Side-chain substitutions in a minibinder against a BAR domain-containing protein

The site on this BAR domain-containing protein from Neoptera posed a problem of mixed chemistry. Aromatic and aliphatic side chains, displayed on helices and an adjoining loop, lay among lysines, arginines and aspartates. A binder had to cover nonpolar surface while leaving nearby charged and polar groups with either a partner or access to water. A series of variants of a helical, 87-residue minibinder was ranked against this site, each being compared with the baseline, the best design up to that point. All structures and effects on binding were computed rather than measured.

Target sequence: MGKHDMKRGISQRSSDAGESPKHYASTNLVGKFTQSVRRIVQDVKDEGSPSGMSREELLETNERLRAVRIRLEESYDTAKKALVNLMNKYGDSKSQRNIFNRYPMLKLMIKDVIRLETQYWTLVEIPKQEKLETVPAFVLRACSIMEKSQKSGDGVKTSAKLAEEAVERRERMERLETMTTAQIEQENTQMINDLYRLLKKYTGLRNLIRELKSEYGNSKIYPIFPRYTMLKDMIKDIMHDPDYMEVCHEVDN

Starting binder sequence: METPEERREDRREAREIYRAFERRVRRSDVPEGVKRRILRKLRAALRAAERPSGRRRRYAALIEFDAALRELGSPALYREFRGLFGE

Predicted complex (target, then binder):
């Protein structure tokens, strides 16, 4: 019966501490050992990343990257939905039996997309990447620009949505608390690379909308009859553009 | 790049446009020779708009049709067609 004493199993885990290179002459060490272990654990958590950033700086960067990613995803989704809706409405216009109603339909659907450039704040502005700018430098600069163009409040979130966001924040904070400084830096690097890919996709769609606005404005200098064909050409140019076709691949997946 | 189906749809649409304009031109009180010239220019413009040739030439054909309708037709006929486009 006594040989199954479970207290020995618990005490045996302290032997891992004995692995320490702590070959001290053995004297009154209990208090000093405990303090030394606490300091070593603290130093491991505070051990700098390869970049030299502190843990606090990396956590702040992580939160910045997450917040910007959410805003950019919203703008990308808005631009994507607008262009997909344009293509759906163009398809619907072909079912209009009165051929003369098709032009007003094309004009209206194009103007709805163009409003994203002039009357809506939902499409964030991002800079062009400079010629020798690294991916991390560009992404962080874009983040700074997006943070300054703060989104105005637009809707009242439900109690359920607020609760969902609180749970997600708590889970994120708990996960980050368990990570080393090097692990946080690795996550930030991955988030930067993911943001870069999203920035490129969004820029492609934003350019299509900007070009549509320019072409629509230019069409107004023409007489009425060529305008219908010009509006169709504008929509078809977007339909066949590689940046829009990438959206089609995402929708199918 | 336009697909074969898109080209077929454009040809169908061009025929629809031609018939709709033709009905209104034929009902107008402009001379018969003017009606024929207007409709000939319309058909040429719609065919040019279907081609993958340079856009400047396609738009020029449609501009020429607009000018023909304005210059050879009556003011009432021209206003009627503009009104059909909501303009």

1. Following E6→D + D66→N, the target was predicted to be bound about as well as by the baseline. In helix 1 of the binder, the shorter D6 kept the hydrogen bond to target H240, and in helix 3, N66 lay against target P223 and F225 as the aspartate had. These conservative mutations apparently preserved what each position supplied, and neither was carried forward.

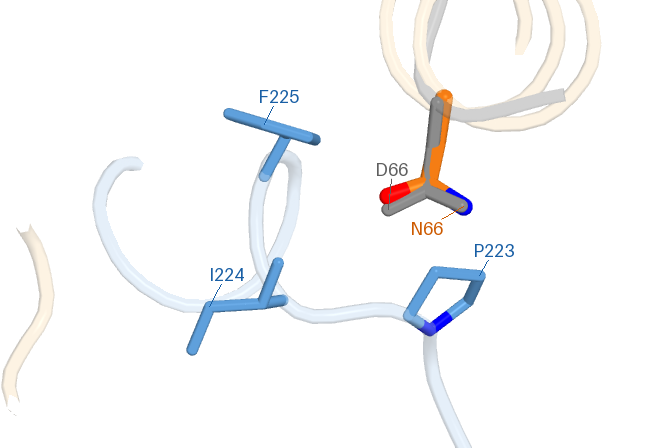
D66→N with target P223, I224 and F225, showing the old side chain in gray, the new one in orange and the target residues in blue. Each close-up shows one of several predicted models, with close polar atoms joined by dashes; the description keeps to bonds found in a majority of the models.

2. Introduced into the binder, L69→W gave a predicted affinity that was essentially conserved. The helix 3 leucine had touched target F225, whereas the tryptophan found no lasting partner. New packing elsewhere, including binder I17 against target Y228 and binder R82 against target I224, may have offset the loss. The baseline was unchanged.

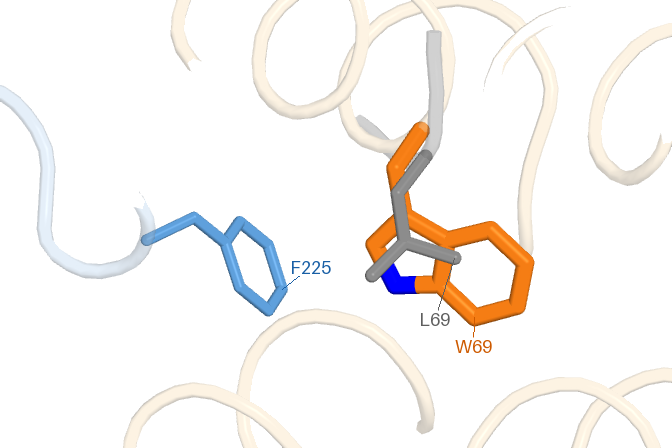
L69→W, shown with target F225.

3. M1→S + E13→R was evaluated next, and the resulting design was modelled as about as tight a binder as the baseline. S1 lost the backbone hydrogen bond to target H240. E13, in helix 1, had formed salt bridges with target R102 and K232 and a hydrogen bond with target Y228. The arginine instead lay against target K94 and hydrogen-bonded to its backbone, bringing a like charge near R102. The new contacts may have compensated for an otherwise unpromising charge reversal. Neither mutation was kept.

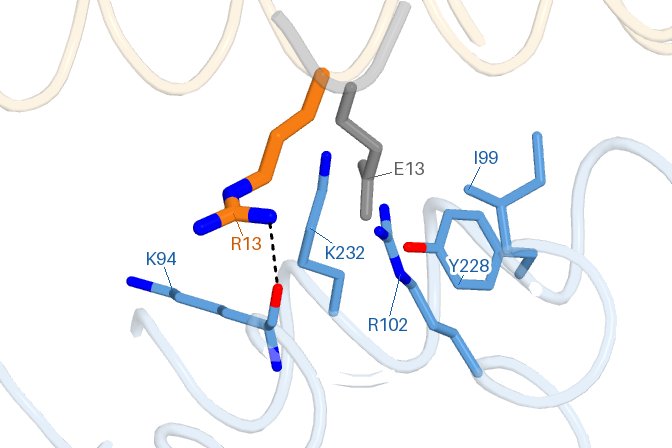
E13→R among target K94, I99, R102, Y228 and K232.

4. The main point about L62→M + L84→F was that it left the predicted interaction much as it was. In helix 3, M62 kept the leucine's contacts with target P226 and T229 and also reached F225, while in helix 4, F84 took over the contact with target F100. Both positions remained hydrophobic, which probably accounted for the tolerance. The starting design remained the baseline.

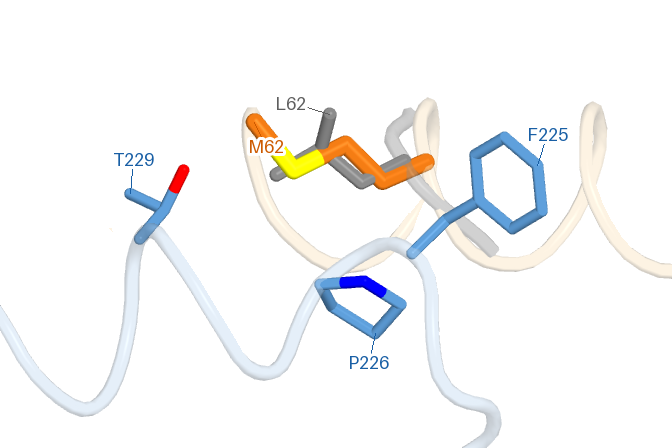
L62→M beside target F225, P226 and T229.

5. F81→L, compared with the baseline, was predicted to enhance affinity greatly. This helix 4 position rested against target F225 both before and after the mutation. Changes appeared elsewhere: binder I17 gained packing against target F100 and Y228, and binder E16 exchanged its salt bridge to target R102 for contact with target I99. The smaller leucine may have let the surrounding hydrophobic surfaces fit together better than a rigid ring allowed. This design became the baseline.

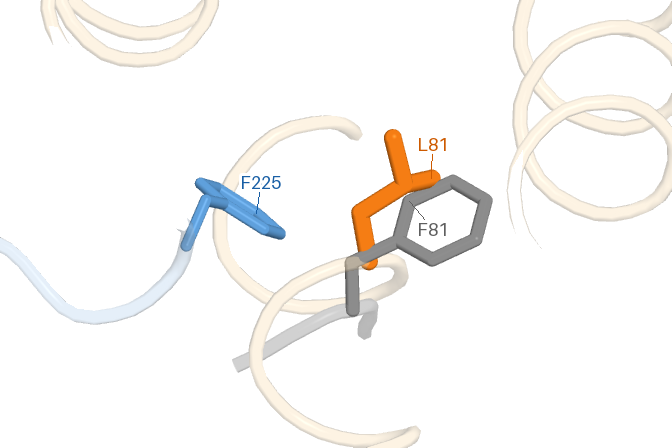
F81→L, shown with target F225.

6. When F21→S was examined, the prediction was for little change in binding. The helix 1 phenylalanine had packed against target F100 and F225, which the serine only grazed. Hydrogen bonds appeared from binder D66 to the backbone of target F225 and from binder E87 to target Y103, perhaps balancing the lost nonpolar contact. The baseline kept F21.

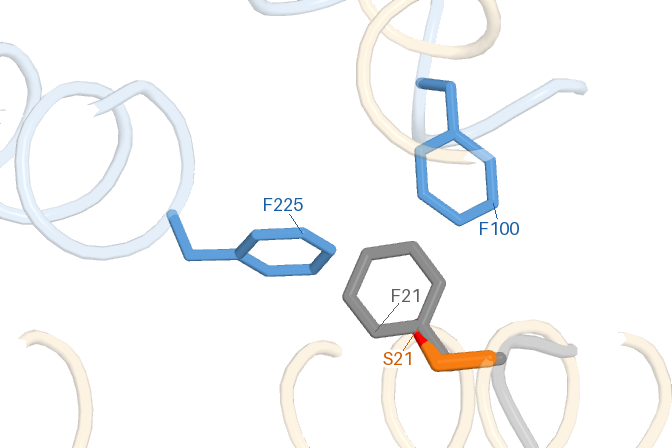
F21→S with target F100 and F225.

7. Following F85→Y, the target was expected to be bound better than by the baseline. The helix 4 ring still lay among target F100, Y103, I224 and F225, although it no longer touched Y228. A hydroxyl can suit a ring whose tip meets solvent, but no new hydrogen bond to the target appeared, and the contacts did not explain the gain. Y85 was carried forward alongside L81.

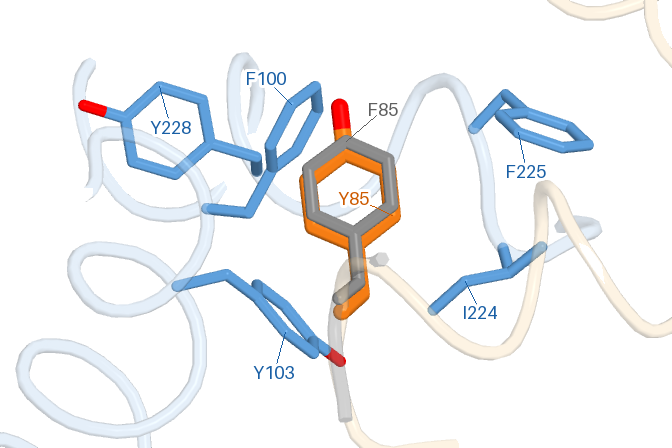
F85→Y among target F100, Y103, I224, F225 and Y228.

8. Introduced together, V30→A + Y85→F gave a computed affinity that was compromised. Binder position 30, in a loop, had no persistent target contact with either side chain. F85 regained its contact with target Y228, but reversed the mutation that had been favorable on its own in the preceding design. Loss of the hydroxyl was therefore the likelier cause, although an effect of A30 could not be excluded. Both mutations were set aside.

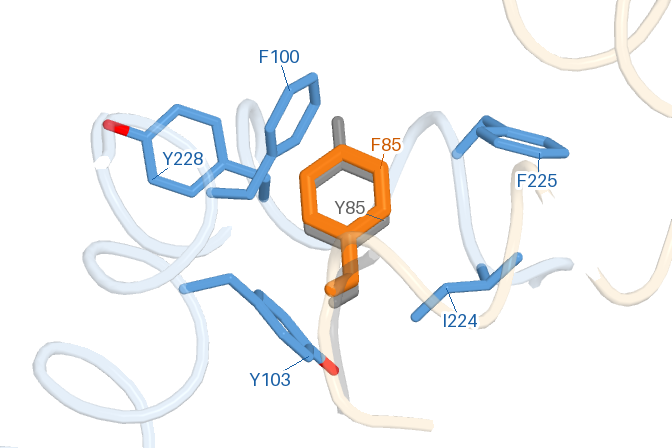
Y85→F among target F100, Y103, I224, F225 and Y228.

9. The next mutation evaluated was L84→G, and the result was predicted to be a far looser binder than the baseline. The leucine had covered target F100, whereas glycine scarcely reached it, and binder I17 and Y85 also lost their contacts with that ring. Since phenylalanine had been tolerated here in design 4, the position appeared to need hydrophobic bulk. Glycine may also have destabilized helix 4. L84 was retained.

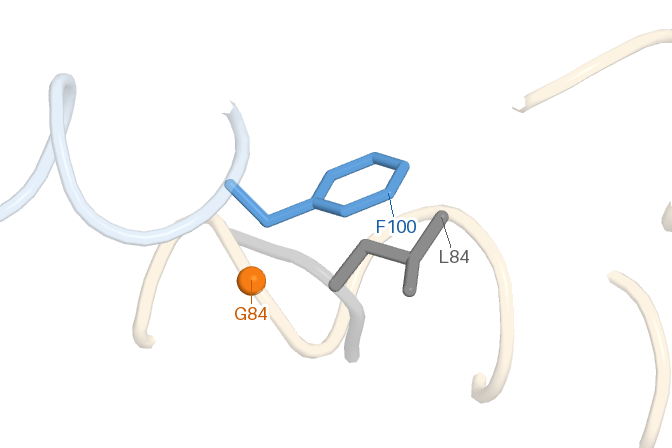
L84→G, shown with target F100.

10. The notable point about L69→W, now made in the baseline carrying L81 and Y85, was that it greatly weakened the modelled interaction. Tryptophan touched target F225, as leucine had, but binder L62 lost contact with that ring and binder I17 with target F100. The same mutation had been neutral in design 2, which suggested that the altered interface was less able to accommodate a bulky indole. It was not adopted.

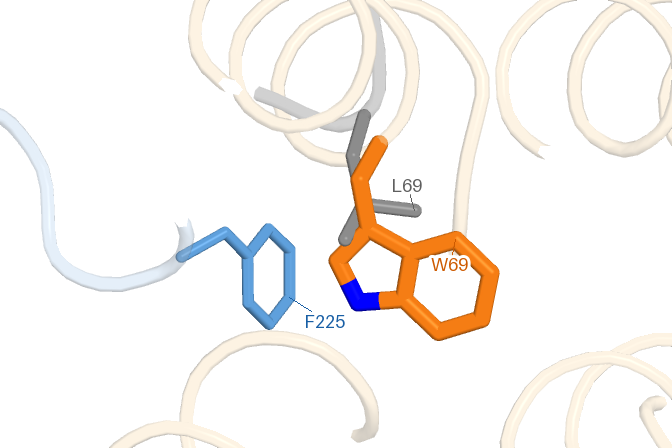
L69→W beside target F225.

11. Relative to the baseline, F65→A + L69→V was predicted to enhance affinity. Both helix 3 positions had packed against target F225; V69 still did, while A65 only brushed it. Binder D66 gained hydrogen bonds to the backbone of target I224 and F225, and binder Y85 lost its contact with F225. Smaller side chains may have let the target loop seat more comfortably, since the same hydrogen bonds had not sufficed in design 10. Neither mutation was tested alone, and the pair entered the baseline together.

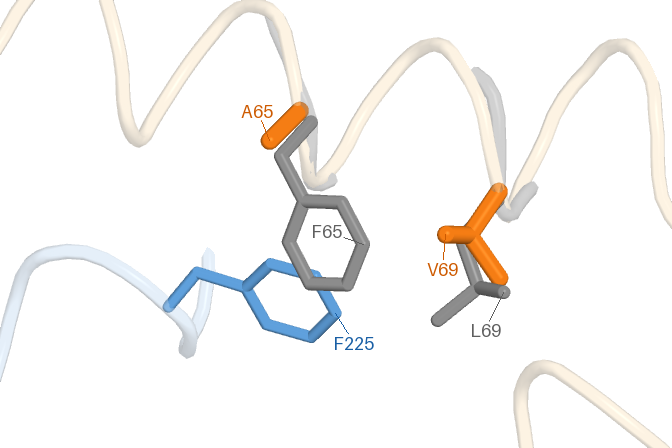
F65→A + L69→V, shown with target F225.

12. For E16→L, the prediction was that binding would hardly change. The helix 1 glutamate had rested against target I99, and the leucine made only marginal contact with it. Added hydrophobicity presumably brought no benefit because the new side chain covered so little of the target. E16 stayed in the baseline.

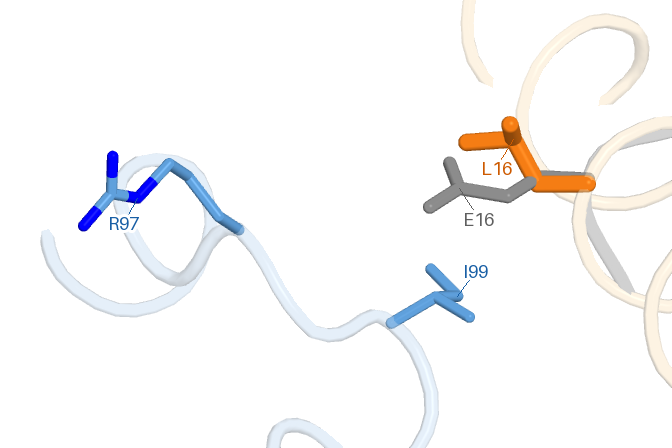
E16→L with target R97 and I99.

13. Following M1→L + D66→I, the target was predicted to be bound far less well than by the baseline. The binder's first residue merely skimmed target H240 in either form. I66 kept the packing against target P223 and F225 but could not accept hydrogen bonds from the backbone of I224 and F225, and binder V69 lost its contact with target F225. Leaving those backbone groups without their polar partner was the most plausible cost, although the mutations were not separated. Neither was carried forward.

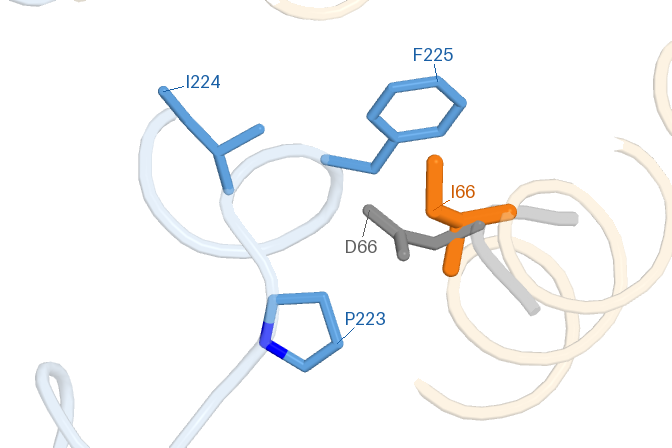
D66→I beside target P223, I224 and F225.

14. Placed in the binder on its own, D66→E gave an expected affinity that was approximately conserved. The longer side chain maintained the hydrogen bonds to the backbone of target I224 and F225 and added packing against I224. Taken with the previous design, this suggested that a hydrogen-bond acceptor mattered more here than exact side-chain length. The baseline kept D66.

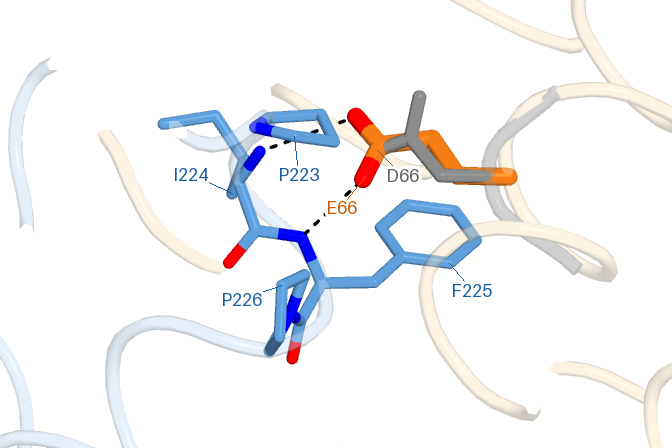
D66→E beside target P223, I224, F225 and P226.

15. R55→M was then evaluated, and the resulting design was computed to be a looser binder than the baseline. The helix 3 arginine had formed salt bridges with target D233 and D237. Methionine still lay against D233 but offered no charge to either carboxylate. As no other contacts changed, the loss was most readily attributed to the missing ion pairs, and R55 was retained.

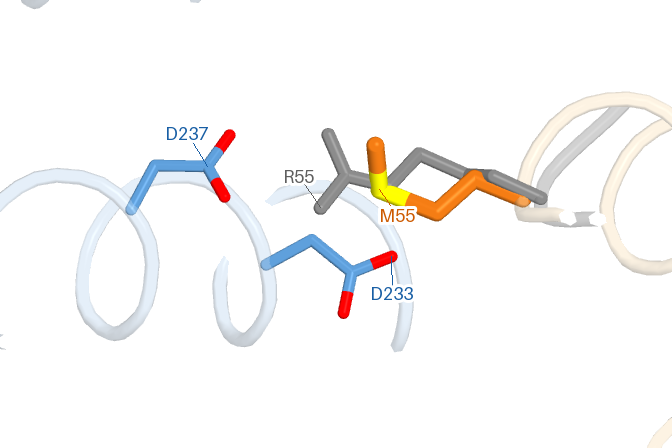
R55→M with target D233 and D237.

16. The essential point about L62→E was that it left the predicted strength of the interaction about the same. Leucine had packed against target F225 and P226. Glutamate kept the P226 contact and formed a hydrogen bond with target T229, while binder A65 now met target F225. The position seemed to lie where a polar contact could substitute for a nonpolar one. The baseline was unchanged.

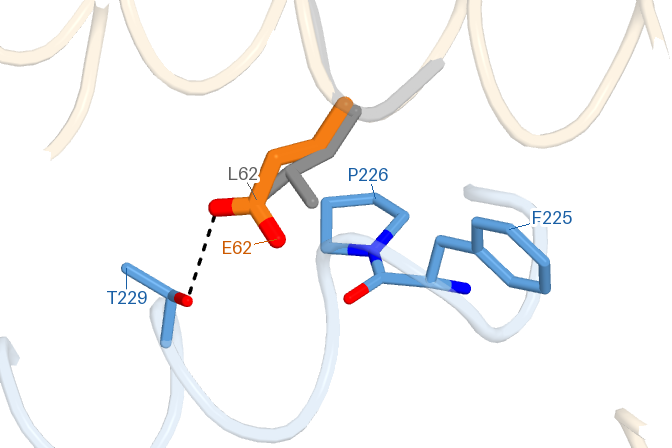
L62→E beside target F225, P226 and T229.

17. F21→D, compared with the baseline, was predicted to reduce affinity. The packing against target F100 and F225 disappeared, and aspartate made no stable contact in its place. Loss of the ring alone was an incomplete explanation, because serine had been tolerated in design 6. A charge beside the aromatic patch may have been costly to desolvate, or the ring may have mattered more once binder positions 65 and 69 were smaller. The mutation was not kept.

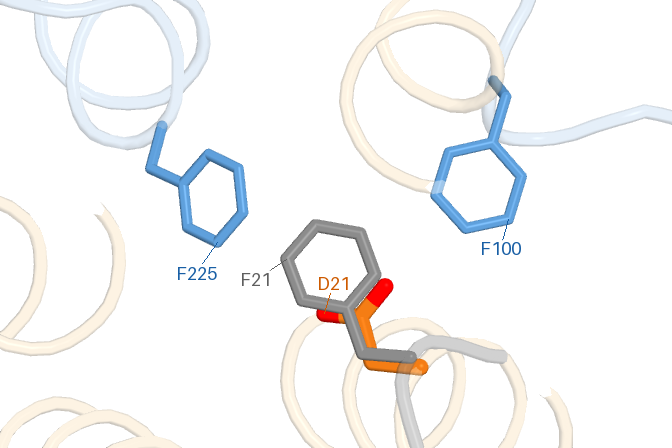
F21→D with target F100 and F225.

The best design overall was design 11, which carried F65→A + L69→V + F81→L + F85→Y and was predicted to bind far better than the starting design. Its interface was modelled with confidence.

Final binder sequence: METPEERREDRREAREIYRAFERRVRRSDVPEGVKRRILRKLRAALRAAERPSGRRRRYAALIEADAAVRELGSPALYRELRGLYGE

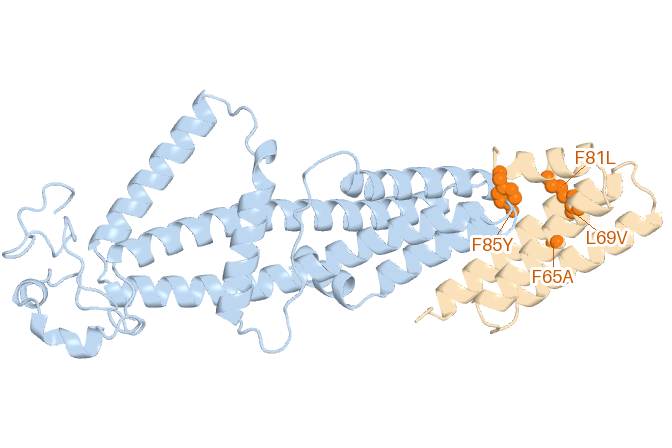
The whole final complex, with the target in pale blue, the binder in pale orange and the side chains that differ from the start as orange spheres.

Taken together, the predictions favored a closely fitted hydrophobic surface around target F100 and F225. Near F225 they favored modest aliphatic side chains, namely leucine at binder position 81 and the combination of alanine at 65 with valine at 69. Target F100 called for more substantial cover, with leucine or a comparable hydrophobic residue at binder position 84, and with tyrosine preferred to phenylalanine at 85. The favored polar contacts came from a hydrogen-bond acceptor at binder position 66, facing the backbone of target I224 and F225, and from arginine at binder position 55, facing target D233 and D237.

Binder positions 6, 13, 16 and 62 tolerated the substitutions tried, without predicted gain. The choices that the predictions disfavored in the binder were glycine at 84, aspartate at 21, loss of the positive charge at 55, tryptophan at 69 once L81 and Y85 were present and, probably, a nonpolar side chain at 66.